A protein surface that mixes charged side chains, exposed backbone and scattered nonpolar groups sets a binder a difficult problem: it must cover the nonpolar groups while replacing the hydrogen bonds that polar groups lose with their water. The DUF930 domain-containing protein from Ancylobacter offers such a surface, built from strands, loops and a helix, and the binder here is a 122-residue nanobody. All structures and binding effects described come from computation, not measurement.

Target sequence: MIRATRMLSEQALDSPRSRGLRRSLATLAGDERMAQLCDLEAMEQVQAWNASFQPDRLVDYALSDTRMEGDTLVAHGGAFRSRRQWYEISFRCELDPSQRKVIGFAFHVGEAIPRDEWAIDNLAASR

Starting nanobody: QVQLQESGGGLVQAGGSLRLSCAASGNLSGLLRMGWYRQAPGKERELVAGILRNGRTGYADSVKGRFTISRDNAKNTVYLQMNSLKPEDTAVYYCAVRIIVDDPNFGKETYWGQGTQVTVSS

This is the structural model for those sequences.
């Protein structure tokens, strides 16, 4: 388990490369928006933790639904894609709903998910 | 702290059907998914079918349309209905469950049954 010392999603959203994502987030309901912020934080934290990863997609419910524990989104069964391979990820994402941002983050990167398991893990081939 | 008991294997003619059962007991509060794997002699173990905690299912391409996984939550039992069996389905079938065992640290474990033999004669 890795605890983030610094949140990365707010800075990532401010970049010009994130204009499309900012527009998408503006149209989402609050809970969906906060889940997307947590997914962005997860991908940024994975890349910052190990630069050999280049996360380009994350499904936070791949192996199990997420749940809220107070203002913390918990994903025990997430998956992220990097370099055309899916990997397990679990995370706990602490949210500040009044400021609409991530204020705490902890995660664990698991093993690569075997290709024959992608269908059951809701990892449909997009791309 | 999870025990799995498989049943329902046996010998069947090609085109026939079998239903496997896997009863899980012990602490299942952290359950993420249950599934069936199989291993034929000289081959690696492969996923056959799985069912997630939320009820979503998935199948290997080789069994899609012929096999159906289901779960009885009250009995903590998962079933594999195997129809239109072929000789290439011959294998030892294993039940597996994946469980959160250390929630704060994202600790997970996979528990395996002992296996049940399925033999499909031509």
């Amino acid at each position: 388990m890795i605890r983030a010392t610094r949140m990365l999603s707010e800075q990532a959203l401010d970049s010009p490369r994130s204009r499309g994502l900012r527009r998408s987030l503006a149209t989402l309901a609050g809970d969906e928006r906060m889940a997307q912020l947590c997914d962005l934080e997860a991908m940024e934290q994975v890349q910052a933790w190990n630069a050999s990863f280049q996360p380009d997609r994350l499904v936070d419910y791949a192996l199990s639904d997420t749940r809220m524990e107070g203002d913390t989104l918990v994903a025990h069964g997430g998956a992220f894609r990097s370099r055309r391979q899916w990997y397990e990820i679990s995370f706990r994402c602490e949210l500040d709903p009044s400021q609409r941002k991530v204020i705490g983050f902890a995660f664990h990167v698991g093993e690569a998910i075997p290709r024959d398991e992608w269908a059951i893990d809701n990892l449909a081939a997009s791309r | 702290q999870v025990q799995l008991q498989e049943s329902g294997g046996g010998l069947v003619q090609a085109g026939g059907s079998l239903r496997l059962s896997c009863a899980a007991s012990g602490n299942l509060s952290g359950l993420l998914r249950m599934g069936w794997y199989r291993q034929a002699p000289g081959k690696e173990r492969e996923l056959v079918a799985g069912i997630l905690r939320n009820g979503r299912t998935g199948y290997a391409d080789s069994v899609k349309g012929r096999f159906t996984i289901s779960r009885d939550n009250a009995k903590n039992t998962v079933y594999l209905q195997m129809n239109s069996l072929k000789p290439e389905d011959t294998a030892v079938y294993y039940c597996a469950v994946r469980i959160i065992v250390d929630d704060p640290n994202f600790g997970k474990e996979t528990y395996w049954g002992q296996g049940t033999q399925v033999t499909v004669s031509s």

Residues are numbered sequentially along each chain, not by an antibody scheme.

The first variant is R98Y/P104E, in CDR3. Binder Arg98 forms a salt bridge with target Glu88, and the backbone of binder Pro104 hydrogen-bonds to target Arg92. Once this variant is adopted, the binder is predicted to bind more tightly, and it becomes the parent sequence. Tyr98 hydrogen-bonds to target Glu88 and rests against both it and Leu63, while Glu104 keeps the backbone bond. Tyrosine may help by adding nonpolar contact while retaining a polar partner, though neither mutation is tested alone.

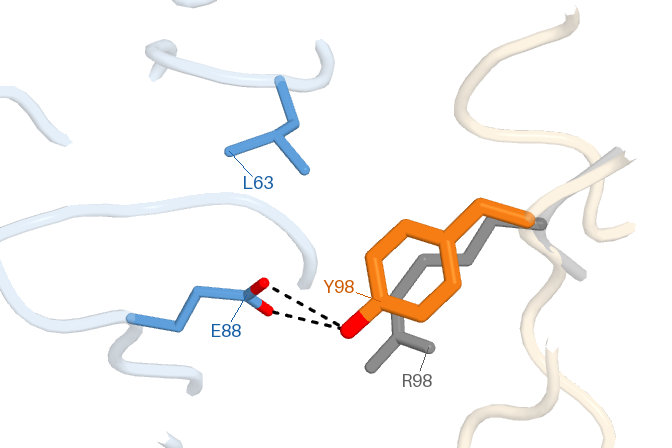
R98Y beside target Leu63 and Glu88, with the old side chain gray, the new one orange and target residues blue. Throughout, dashed lines are the polar contacts of just the one model drawn; the discussion ignores those that don't recur across predictions.

G50Y/I100V changes binder Gly50, which grazes target Ile120, and binder Ile100, which lies against target His76. Predicted binding improves, and both mutations are kept. Tyr50 now covers Ile120 and Val100 still meets His76, although binder Arg33 and Tyr37 lose their bonds to target Glu117. Added nonpolar contact plausibly outweighs those losses.

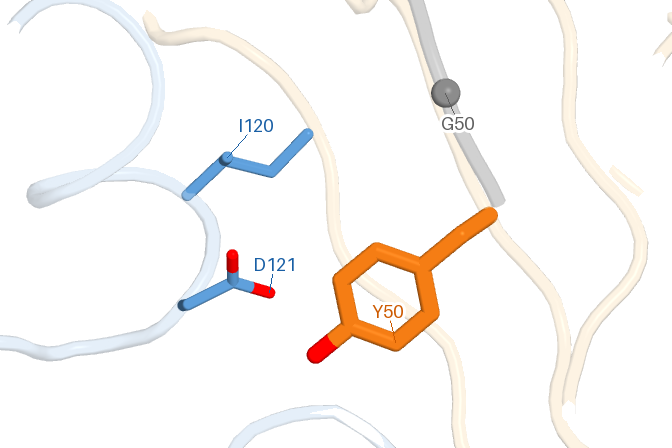
G50Y with target Ile120 and Asp121.

In R33M/G58F, the outgoing Arg33 pairs with target Asp121, touches target Leu63 and bonds to its backbone; binder Gly58 scarcely reaches target Ile120. The pair disfavors binding in the model, so the parent sequence stands. Met33 only brushes target Trp118, Phe58 meets target Asp116, and the binder shifts. Either the lost salt bridge or the new bulk could be responsible.

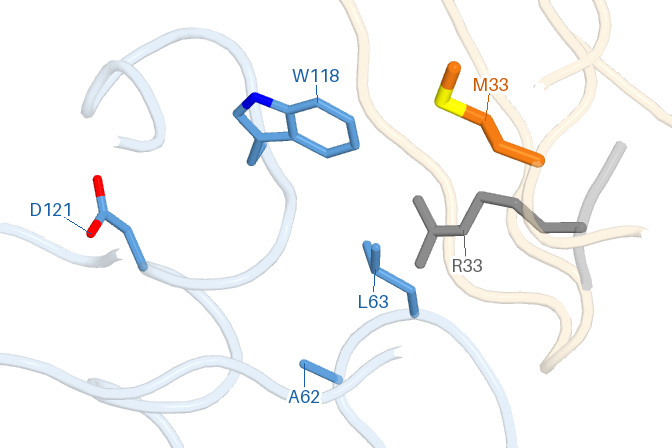
R33M among target Ala62, Leu63, Trp118 and Asp121.

Y50G/Y98G replaces binder Tyr50, which rests on target Ile120, and Tyr98, which hydrogen-bonds to target Glu88. Under these mutations, computed affinity goes down sharply, and they are discarded. Neither glycine holds a steady contact. Removing both rings probably leaves too little surface against the target, but their separate contributions are unresolved.

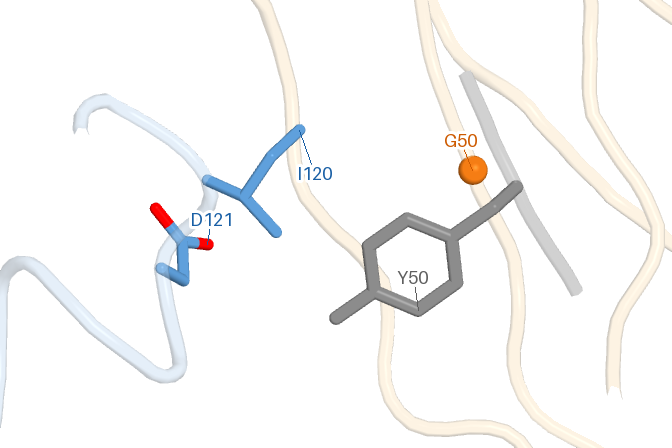
Y50G with target Ile120 and Asp121.

R56V/E104Q alters binder Arg56, which bonds to the target's Tyr61 backbone and pairs with its Asp65, and binder Glu104, whose backbone bonds to target Arg92. When introduced, the pair is expected to impair binding severely, and it is not kept. The binder cannot be placed reliably. Valine cannot supply arginine's polar bonds, whereas glutamine could keep a backbone bond, so suspicion falls on position 56 without being confirmed.

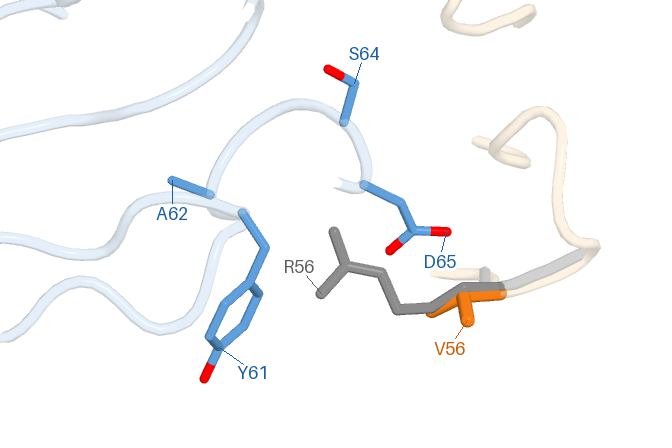
R56V, laid onto the parent's pose, near target Tyr61, Ala62, Ser64 and Asp65.

L32D/G58V changes binder Leu32, in contact with target Ser64 and His76, and binder Gly58, at the fringe of target Ile120. With this variant, the binder is predicted to bind far more loosely, and the parent sequence remains. No dependable arrangement emerges. Burying a carboxylate in place of leucine may be costly, and valine may crowd a space that suits glycine.

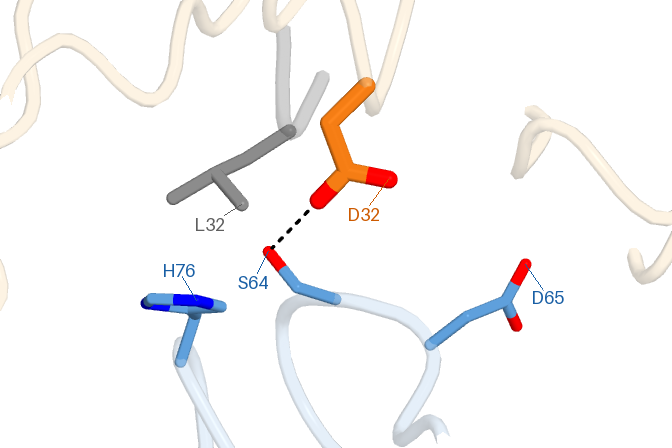
L32D near target Ser64, Asp65 and His76.

Y50W/F106L exchanges two aromatic residues. Binder Tyr50 lies on target Ile120, while binder Phe106 nestles among the target's Met1, His76, Ser90, Phe91, Arg92, Ala106, Phe107 and His108. Modelled binding worsens greatly, and the variant is dropped. Trp50 keeps Ile120 and adds a hydrogen bond to target Asp121, but Leu106 no longer reaches target His76 or Ala106. Leucine probably fills this site less well than a flat ring, although tryptophan may carry its own cost.

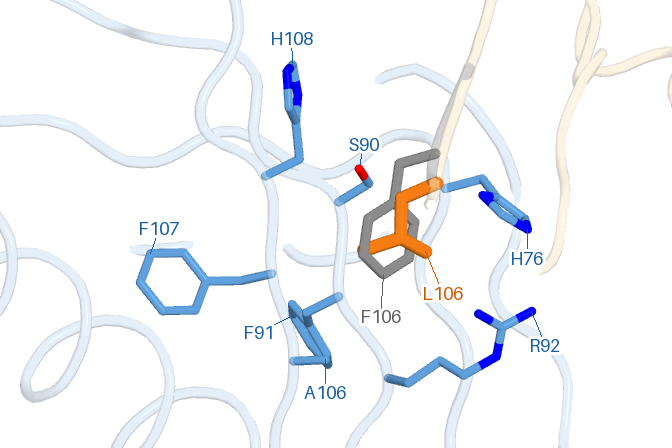
F106L among target His76, Ser90, Phe91, Arg92, Ala106, Phe107 and His108.

T57A/D103E involves binder Thr57, which has no stable contact, and Asp103, which pairs with target Arg67, hydrogen-bonds to target His76 and uses its backbone to bond target Arg92. The change favors predicted binding and enters the parent sequence. Ala57 makes no stable contact either, while Glu103 keeps those bonds and also leans on His76. Its extra methylene may allow a closer fit, though an indirect effect of alanine is possible.

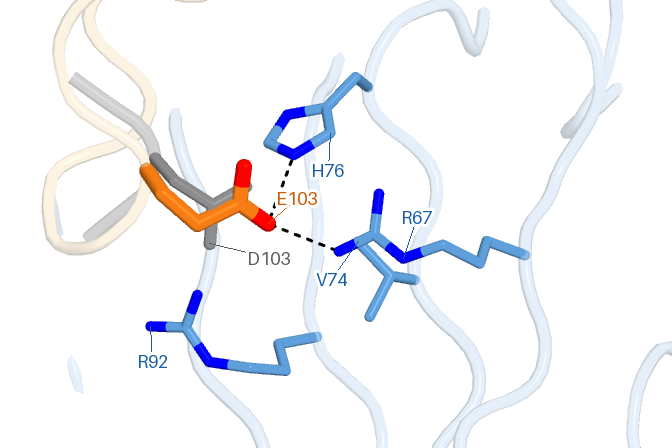
D103E with target Arg67, Val74, His76 and Arg92.

Y50G/L52N/R56N reworks CDR2. Binder Tyr50 touches target Ile120, Leu52 touches target Ser64, and Arg56 pairs with target Asp65 and bonds to the target backbone at Tyr61 and Ala62. Under these mutations, predicted affinity goes up, and all three are carried forward. Gly50 and Asn56 make only glancing contact, but Asn52 lies against target Leu63 and hydrogen-bonds to target Asp121 and the backbone of Ala62 and Ile120. Binder Arg33 and Tyr37 also regain target Glu117. The small amide ties a target loop to the helix, which may more than repay the loss of tyrosine and arginine.

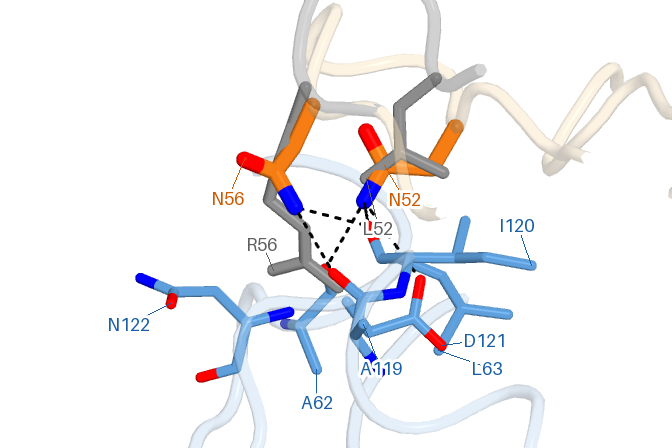
L52N/R56N, with the old binder laid onto the new pose, near target Ala62, Leu63, Ile120, Asp121 and Asn122.

N52R/A57H/F106R replaces that bridging Asn52, along with binder Ala57, which now skims target Ala119 and Ile120, and Phe106, seated against the target's strands. When introduced, these mutations greatly impair computed binding and are rejected. The model finds no convincing placement. Long, charged arginines probably suit neither the compact polar site nor the ring's seat.

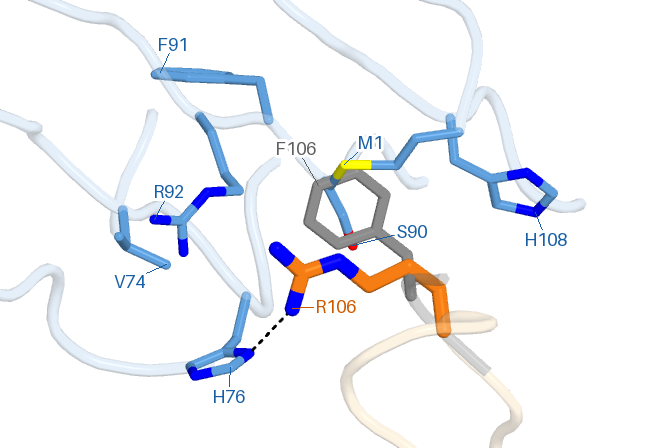
F106R with target Met1, Val74, His76, Ser90, Phe91, Arg92 and His108.

N52Q/N56D/V100E changes the binder's bridging Asn52, its Asn56, which brushes target Ile120 and Asn122, and its Val100, against target His76. This variant is expected to bind much more loosely and is set aside. Gln52 keeps the backbone bonds but loses target Asp121, Asp56 remains peripheral, and Glu100 gains a hydrogen bond to His76. Binder Arg53 and Asn54 lose bonds to the target loop, suggesting that the longer amide displaces its neighbors; the added negative charges may also contribute.

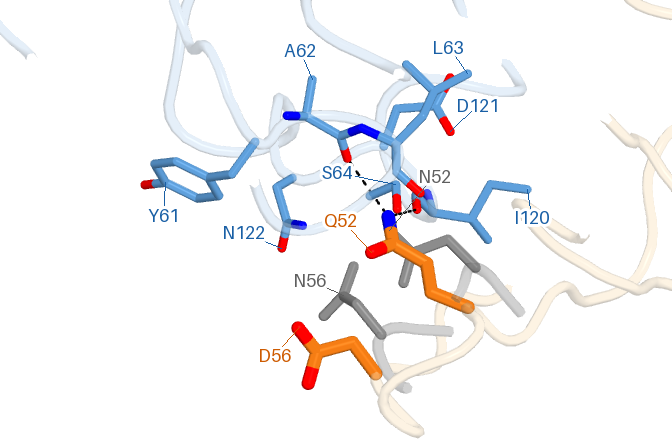
N52Q/N56D between target Tyr61 to Ser64 and Ile120 to Asn122.

L32I/E103D alters binder Leu32, now against target Leu63, and Glu103, which engages target Arg67, His76 and Arg92. Predicted binding worsens markedly, leaving the parent sequence in place. Ile32 still touches Leu63, but Asp103 has no lasting contact and the CDR2 bonds rearrange. Aspartate reached Arg67 in earlier designs, so length alone is no explanation; the present geometry may be less tolerant of it, or of branching at position 32.

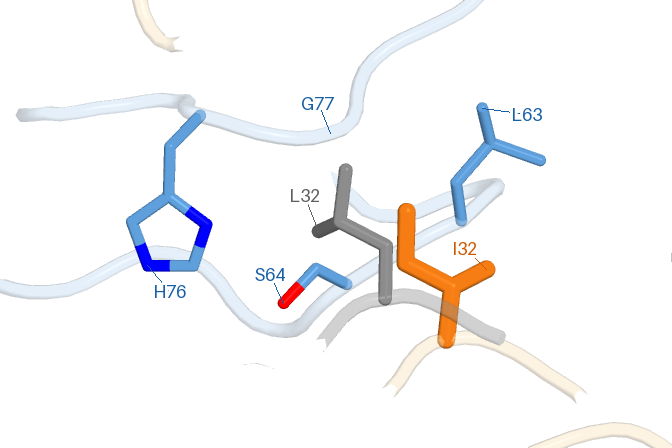
L32I beside target Leu63, Ser64, His76 and Gly77.

N52S/V100I/E103N substitutes binder Asn52, between target loop and helix, Val100, on target His76, and Glu103, paired with target Arg67. The combination strongly disfavors modelled binding and is not retained. Ser52 merely grazes target Ile120, Ile100 keeps His76, and Asn103 keeps target His76 and Arg92 but lacks the salt bridge. Lost polar bonds in both CDR2 and CDR3 are the likely cause.

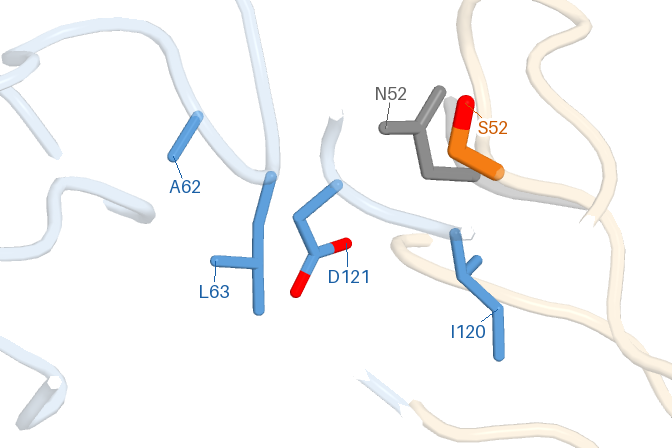
N52S with target Ala62, Leu63, Ile120 and Asp121.

N52H/F106W enlarges binder Asn52, bonded to target Ala62, Ile120 and Asp121, and binder Phe106, on the target's strands. Under this pair, computed affinity falls steeply, and the parent sequence is unchanged. There is no trustworthy pose from which to read contacts, but either ring may be too large for its site.

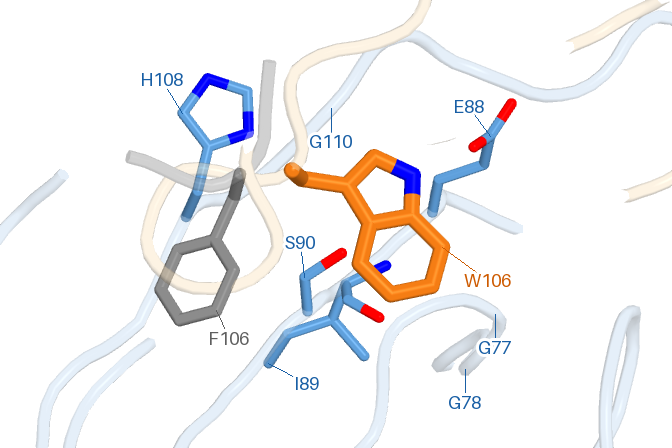
F106W, laid onto the parent's pose, near target Gly77, Gly78, Glu88, Ile89, Ser90, His108 and Gly110.

L32D/K108R changes binder Leu32, on target Leu63, and binder Lys108, which hydrogen-bonds to the target's Ser90 and His76 backbone. When introduced, the pair is predicted to impair binding badly, and it is discarded. Asp32 still touches Leu63 but lies near the like charge of target Asp121, Arg108 trades lysine's bonds for a salt bridge with target Glu88, and the binder moves. Repulsion and disturbed CDR2 contacts may outweigh the new ion pair.

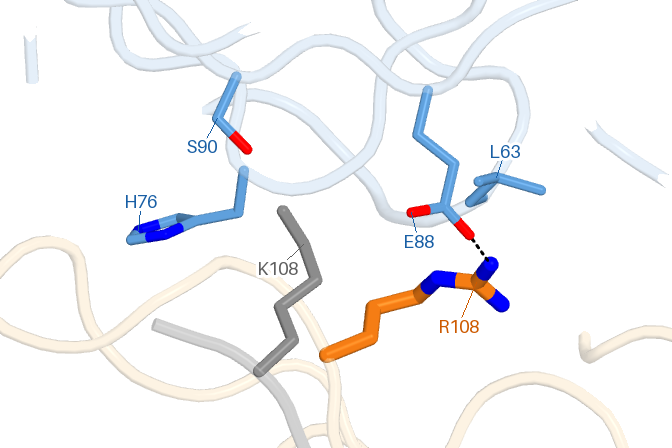
K108R with target Leu63, His76, Glu88 and Ser90.

The best design overall is therefore the one reached through Y50G/L52N/R56N. It differs from the start by L52N/R56N/T57A/R98Y/I100V/D103E/P104E and is predicted to bind far better, with a confidently modelled interface.

Final nanobody: QVQLQESGGGLVQAGGSLRLSCAASGNLSGLLRMGWYRQAPGKERELVAGINRNGNAGYADSVKGRFTISRDNAKNTVYLQMNSLKPEDTAVYYCAVYIVVDEENFGKETYWGQGTQVTVSS

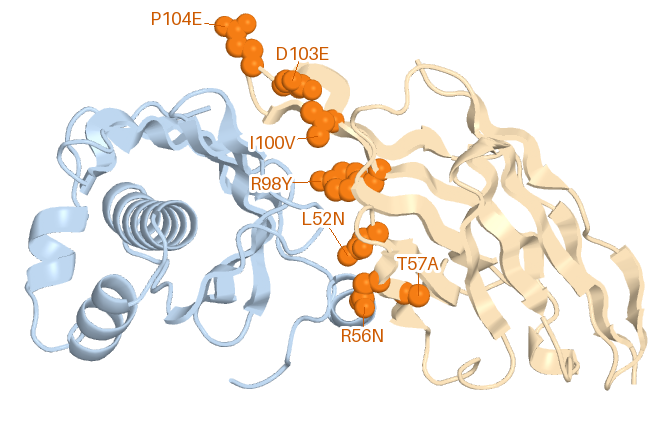
The final complex, with the target pale blue, the binder pale orange and side chains that differ from the start as orange spheres.

The predictions favor a binder that engages the target's strands, loops and helix together, though every variant combines mutations and individual preferences remain inferences. In CDR3, they favor phenylalanine at 106 against the strands, glutamate at 103 facing target Arg67, tyrosine at 98 spanning target Leu63 and Glu88, a small nonpolar side chain at 100 on target His76, and lysine at 108 bonding to target Ser90. In CDR2, they favor asparagine at 52 to link loop and helix, in whose company positions 50 and 56 can be small. Binder Leu32 covers target Leu63, while binder Arg33, Tyr37 and Leu47 hold the helix around target Glu117. The predictions argue against an acid at 32, losing the charge at 33 or 103, and resizing Asn52 or Phe106 of the binder, and they warn that a new hydrogen bond or salt bridge need not repay the contacts lost alongside it.